Scientist: The target is a LAGLIDADG homing endonuclease from Flavobacteriaceae, possibly just one domain of it.

Target sequence: MGIKNQRPHLSSLETGWNKFWKDFWSGTKPTIEASWCKTGRINQGLKTKITISINSIISHHRTKFKIGKTGDAYIRGDKKDYRNDYHFMYLLYKSKSSSYVSELEEHYIEKYMKSHPKANQNKRVRAPGKKMYSYDGYYYLYIVCTDE

Starting minibinder: HLSLREALEESAENLKEHRRRVEELGERIADAVERGEMTEEEGIRLFRRIYGEEYVPGFRDILEEYREANQ

A model of the two together, with the target as the first chain:
């Protein structure tokens, strides 16, 4: 009776939340594949190489995919919207310039929303203006995909 | 400018902080329902919006535990 106006004492509620979060975080985050990652100035040669990479990845997995950008692939892959829904994250391009990465992101989202409207999971060409933090001084263009 | 090892260690700390914030937010929703700052239905709708439908049954169980603890 003396705890009616207090947060319930520890044992069952802490156990309930401990189990809940353990199950929540037990999902598989995407495996990060960095060997495809390109760098350099944006030109037609670079775009051709990235396009070849994307087409190869899409053809190999034959599944749903989404194109994006991040300053921290480990955190991005661990977020709820990716953690259990995508199995691979391929890093396609890196630059110290977030605007170069944003330019390529917009280009490839627009391209693949048109050419693969069912498989591409992007809903908008441009995401709302969010700040990107970079843990290593680089910004990354990526494609996430399922292995189903 | 960080070495590869230092960059990975910093990313691991950022991941810990991210997860702590995610958990803290979800627990605050349950606390708000318990304190009457929102109804159970409002809390469930908010939790579903943030964490997804698949985690609503577990959240309902936690709210039930709060109610049982207050009997």
């Amino acid at each position: 009776m003396g705890i009616k106006n207090q947060r319930p004492h520890l044992s069952s509620l802490e156990t309930g939340w401990n189990k809940f979060w353990k199950d929540f975080w037990s999902g598989t985050k995407p495996t990060i594949e960095a060997s495809w990652c390109k760098t350099g100035r944006i030109n037609q040669g670079l775009k051709t190489k990235i396009t070849i990479s994307i087409n190869s990845i899409i053809s190999h997995h034959r599944t749903k995919f989404k194109i994006g950008k991040t300053g921290d692939a480990y955190i991005r892959g661990d977020k709820k919207d990716y953690r259990n829904d995508y199995h691979f994250m391929y890093l396609l391009y890196k630059s110290k310039s977030s605007s170069y990465v944003s330019e390529l992101e917009e280009h490839y989202i627009e391209k693949y929303m048109k050419s693969h409207p069912k498989a591409n999971q992007n809903k908008r060409v441009r995401a709302p203006g969010k700040k990107m933090y970079s843990y290593d001084g680089y910004y990354y263009l990526y494609i996430v995909c399922t292995d189903e | 400018h960080l070495s590869l090892r230092e960059a990975l260690e910093e990313s691991a700390e950022n991941l810990k902080e991210h997860r702590r914030r995610v958990e803290e937010l979800g627990e605050r929703i349950a606390d708000a329902v318990e304190r009457g700052e929102m109804t159970e239905e409002e809390g469930i709708r908010l939790f579903r919006r943030i964490y997804g439908e698949e985690y609503v049954p577990g959240f309902r169980d936690i709210l039930e535990e709060y109610r049982e603890a207050n009997q």

Every structure and binding outcome here is computed rather than measured.

Does the binder's Y66W variant hold the target more tightly?

Colleague: Seemingly not; its predicted grip stays similar, so the parent remains the starting design. Y66, in the binder's third helix, rests against target L13. The bulkier tryptophan finds no lasting contact, and the binder settles differently.

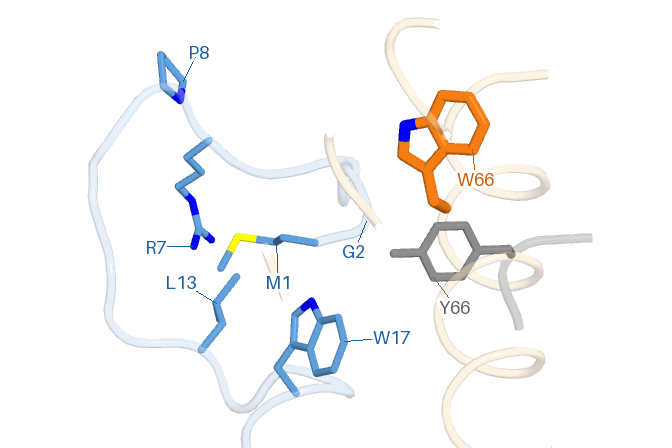
Y66W with target P8, L13 and W17, showing the old side chain in gray, the new one in orange and target residues in blue. In every panel, a dashed line is a polar contact in that particular model; the discussion ignores those that don't recur across predictions.

Scientist: Does E23T/Y55E/G58N/I62T still hold on as well as the parent?

Colleague: No, it is predicted to hold on far less well, with no reliable placement on the target. In the parent, first-helix E23 touches target W21 and hydrogen-bonds to W25. In the third helix, Y55 covers target F20 and F24, G58 grazes F20, and I62 meets G16, W17 and F20. Polar replacements probably suit this aromatic surface poorly, though no single mutation can be blamed.

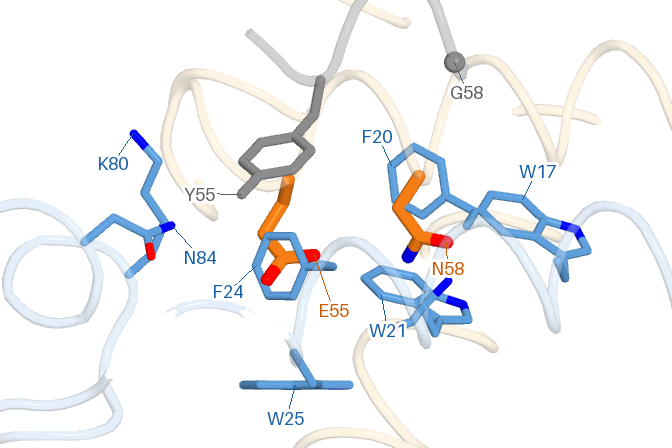
Y55E and G58N, overlaid on the parent's pose, with target F20, F24 and K80.

Scientist: Is A7G worse at binding than the parent?

Colleague: No, it is predicted to be about equivalent, and the parent stays. The binder repositions, but neither alanine nor glycine at this first-helix site touches the target consistently.

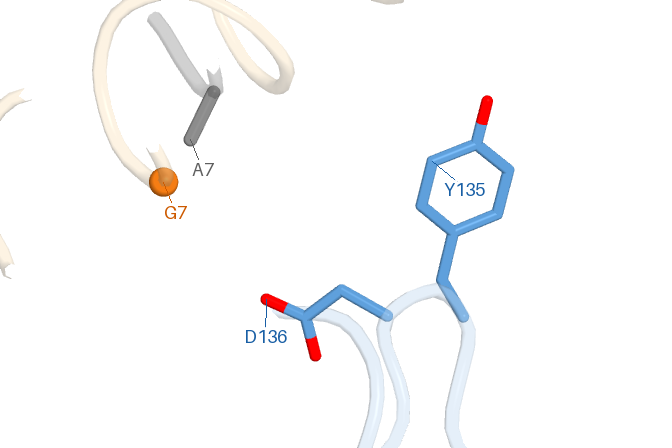
A7G with target Y135 and D136.

Scientist: Could R19E/Y55V/Y66Q/N70Y boost binding?

Colleague: No, predicted binding falls sharply, and no convincing complex forms. The parent's R19, in the first helix, lies against target W25, Y55 covers F20 and F24, and Y66 meets L13, while N70 has no regular partner. Reversing a charge and removing two aromatic rings could each hurt, but their effects can't be separated.

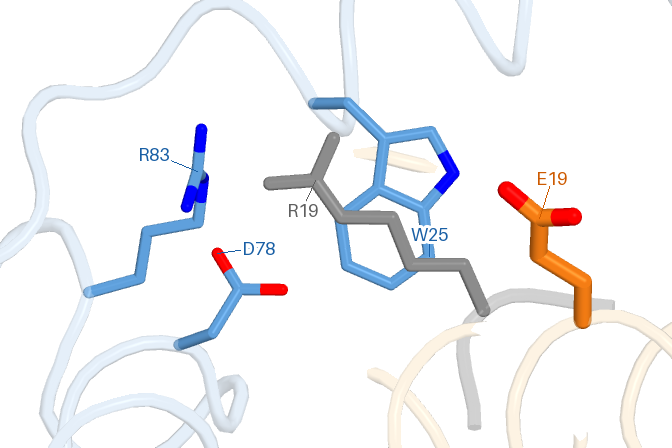
R19E, overlaid on the parent's pose, with target W25, D78 and R83.

Scientist: How does Y55M change affinity?

Colleague: It raises the predicted affinity and becomes the parent. Methionine keeps the tyrosine's contacts with target F20 and F24, and the binder resettles: its E10 and N14 now reach target Y135, and its S11 reaches target Y74. A flexible, nonpolar chain may fit those phenylalanines in a way that brings the first helix closer.

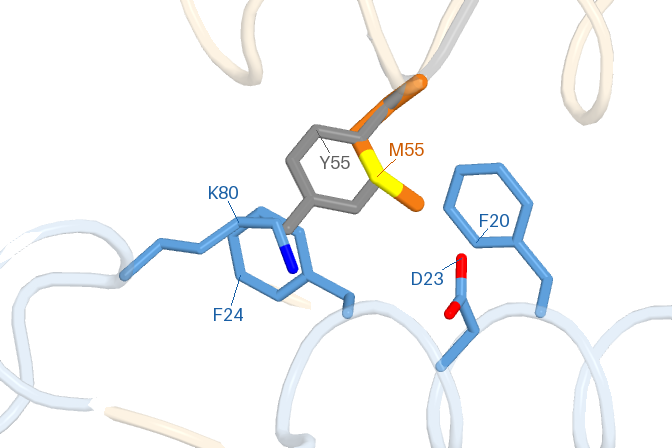
Y55M, with the old binder overlaid on the new pose, beside target F20, D23, F24 and K80.

Scientist: Would the binder do better or worse after E54D?

Colleague: Better, by prediction, so this is carried forward too. In the third helix, glutamate merely leans on target K80, whereas aspartate forms a salt bridge with it. The shorter chain apparently puts the same charge in a more useful spot.

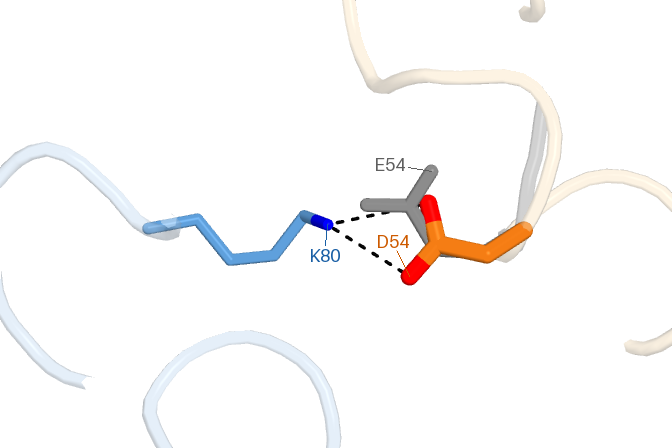
E54D with target K80.

Scientist: Does S11A tighten the hold?

Colleague: Seemingly not; the predicted grip loosens greatly, leaving no dependable pose. The binder's S11 hydrogen-bonds to target D72 and nestles against Y74 and Y135. Alanine lacks the hydroxyl, which suggests that this small polar group helps anchor the parent's first helix.

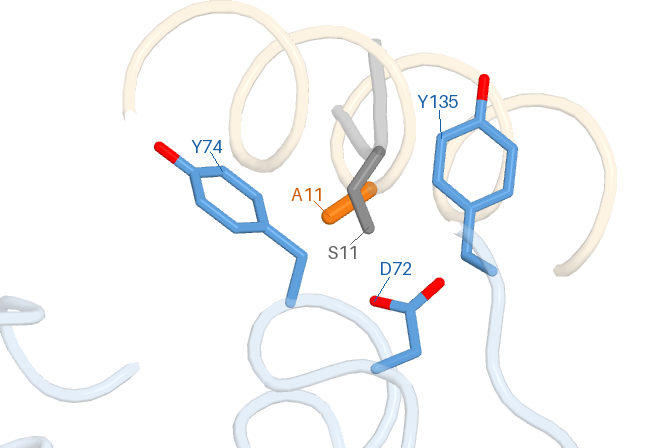
S11A, overlaid on the parent's pose, with target D72, Y74 and Y135.

Scientist: Does A12W/R19K/E23M/M55K hold on as well as before?

Colleague: No, it fares far worse in the predictions and can't be placed with confidence. The parent's A12 touches target Y74, R19 meets W25 and forms a salt bridge with D78, E23 hydrogen-bonds to W25, and M55 contacts F20, F24 and K80. Tryptophan might crowd target Y74, and lysine at 55 brings positive charge near target K80, but any of the four could contribute.

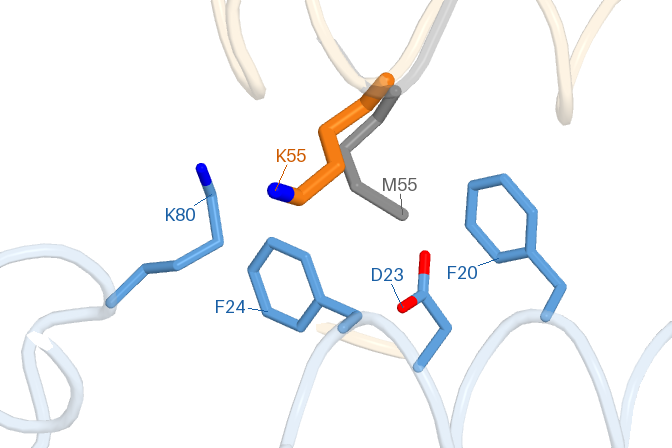
M55K, overlaid on the parent's pose, with target F20, D23, F24 and K80.

Scientist: Is A12G a worse binder than the parent?

Colleague: Yes, much worse by prediction, and its position on the target becomes uncertain. Glycine removes the methyl group that touches target Y74, and it also tends to destabilize helices. Either may matter at this first-helix contact.

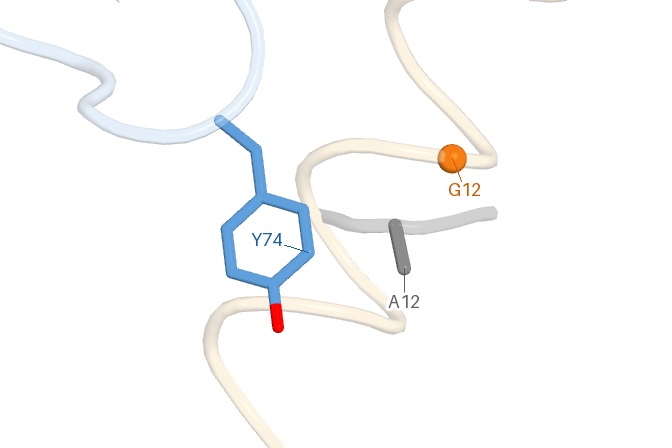
A12G, overlaid on the parent's pose, with target Y74.

Scientist: Could Y66W boost binding in the current parent?

Colleague: No, predicted binding stays about level, and it isn't kept. Here the tyrosine contacts target L13 and hydrogen-bonds to W17, while tryptophan only brushes L13. Those tyrosine contacts appear dispensable.

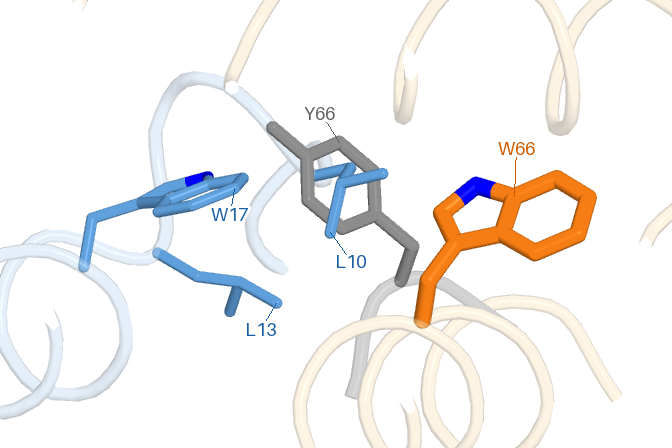
Y66W with target L10, L13 and W17.

Scientist: What does I62L do to affinity?

Colleague: It lowers the predicted affinity a great deal. Leucine keeps the isoleucine's contacts with target G16 and W17, and even adds F20. But the binder moves, so its L4 leaves target A34 and its L8 and S11 leave target Y74. The different branching may nudge the third helix, at a cost to the first.

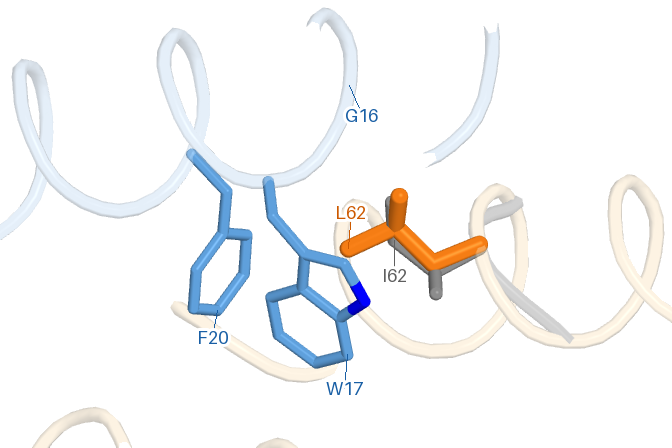
I62L, with the old binder overlaid on the new pose, beside target G16, W17 and F20.

Scientist: Would binding be better or worse after N14K/E27Q/Y66W/A69L?

Colleague: Better, as modelled, and all four enter the parent. Toward the end of the third helix, W66 trades the hydrogen bond to target W17 for one to the backbone of P8, and touches L10 and L13. L69 rests on target P8, which alanine only skimmed. In the first helix, K14 keeps the contact with target Y135, while Q27 gives up target W17 and W21 and just grazes the target's S11.

The binder's A30 also gains target L10, and its E34 hydrogen-bonds to target H9. Meanwhile, binder L4 and L8 lose target A34 and Y74, and binder S11 loses its bond to target D72. A fuller hold on the target's P8 to L10 stretch may outweigh those losses. No one mutation gets the credit, and Y66W alone makes little difference.

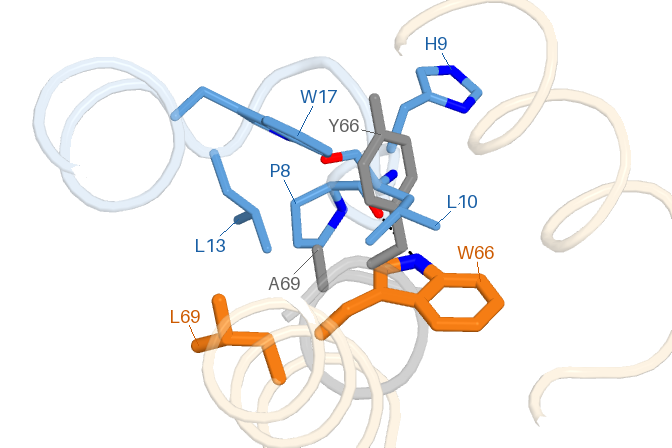
Y66W and A69L with target P8, H9, L10, L13 and W17.

Scientist: Does K14E grip the target more tightly?

Colleague: Seemingly not; its predicted grip is far looser. Lysine lies against target Y135, but glutamate only skims A34 and S35. The binder slides, separating its E10, L15 and H18 from target Y135, D78 and I75, respectively. Negative charge may be unwelcome here, perhaps because of target D72.

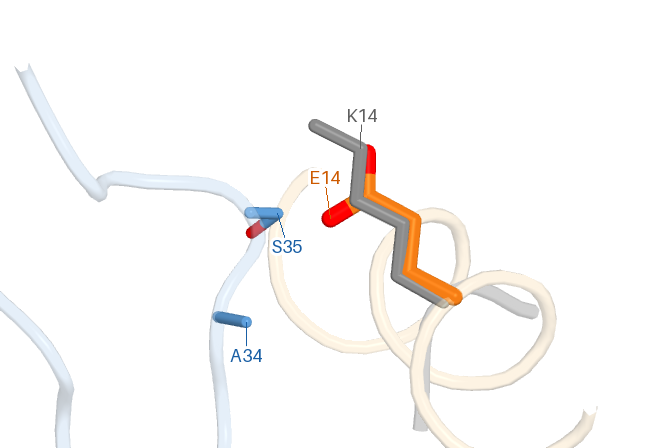
K14E, with the old binder overlaid on the new pose, beside target A34 and S35.

Scientist: Does H18M still hold on as well as the parent?

Colleague: No, its predicted hold is far weaker, with no trustworthy pose. H18, in the first helix, sits against target I75. Methionine could suit such a nonpolar neighbor, so that contact doesn't explain the loss. The ring's shape or polarity may matter.

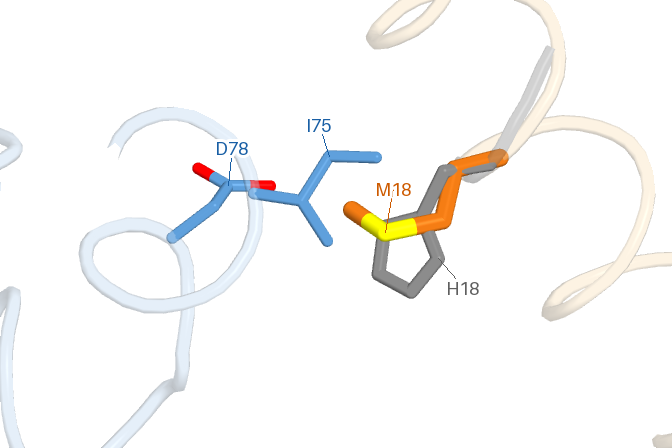
H18M, overlaid on the parent's pose, with target I75 and D78.

Scientist: Is L25Q worse at binding?

Colleague: No, it is predicted to be better and becomes the parent. Neither residue at this first-helix position has a persistent target contact, and elsewhere the binder's M55 loses touch with target K80. The contacts don't account for the gain.

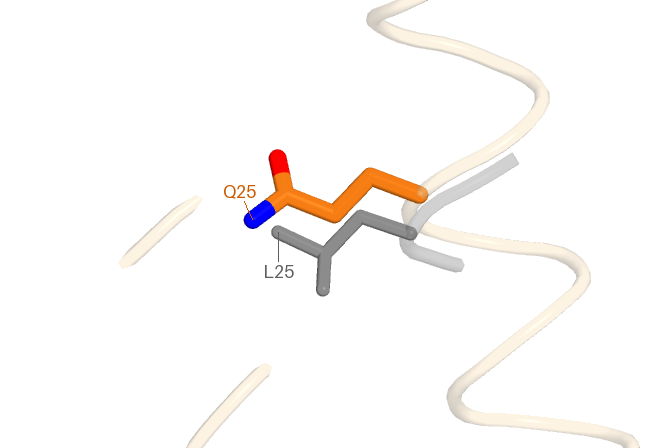
L25Q, with no target residue close enough to be drawn.

Scientist: Could K14D strengthen binding?

Colleague: No, it greatly reduces predicted binding. In this parent, K14 forms a salt bridge with target D72 as well as touching Y135, and aspartate keeps neither. The displaced binder gains contacts from H18 to target Y74, D54 to target R83 and W66 to target L13. However, its S11 loses target Y74, and its L15 and R19 lose target D78. As with glutamate, repulsion from target D72 is a plausible cause.

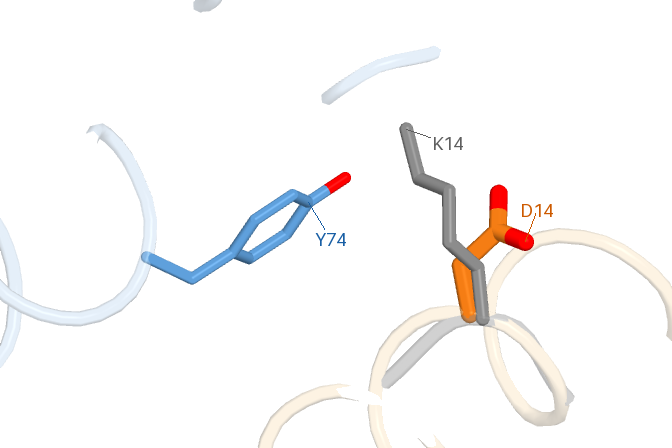
K14D, with the old binder overlaid on the new pose, beside target Y74.

Scientist: Which design comes out best overall?

Colleague: The one carrying N14K/L25Q/E27Q/E54D/Y55M/Y66W/A69L. It is predicted to bind far better than the starting design, with a confidently modelled interface.

Final sequence: HLSLREALEESAEKLKEHRRRVEEQGQRIADAVERGEMTEEEGIRLFRRIYGEDMVPGFRDILEEWRELNQ

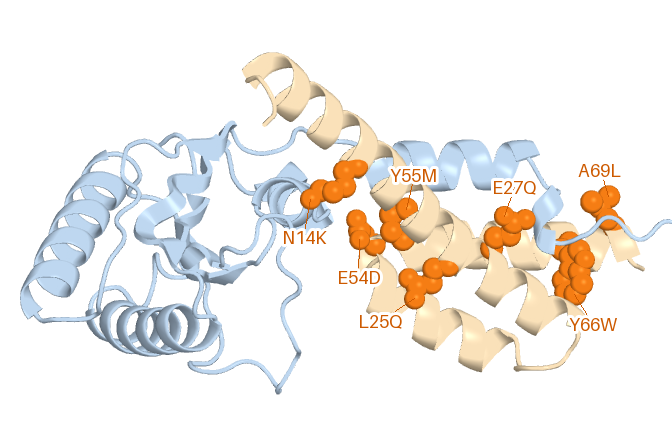
The whole final complex, with the target in pale blue, the binder in pale orange and side chains that differ from the start as orange spheres.

Scientist: So what does this target want from a binder?

Colleague: The predictions favor mostly nonpolar cover over the target's W17, F20, W21, F24 and W25. The binder's V22, F47, Y51, M55, F59 and I62 supply it, with methionine preferred to tyrosine at 55 and isoleucine to leucine at 62. Binder E23 adds a hydrogen bond to target W25.

Around that core, they favor complementary charges: binder K14 with target D72, R19 with D78, and a short acid at 54 with K80. The first helix does best keeping serine at 11 and alanine at 12 near target Y74, and histidine at 18 against target I75. At the other end, binder E34, W66 and L69 engage the target's P8 to L10 stretch, though their separate worth is unclear.

The predictions disfavor acids at binder position 14, trimming the small side chains at 11 or 12, and methionine at 18. Polar or charged replacements at 55 and 62 also look risky, although they appear only alongside other mutations.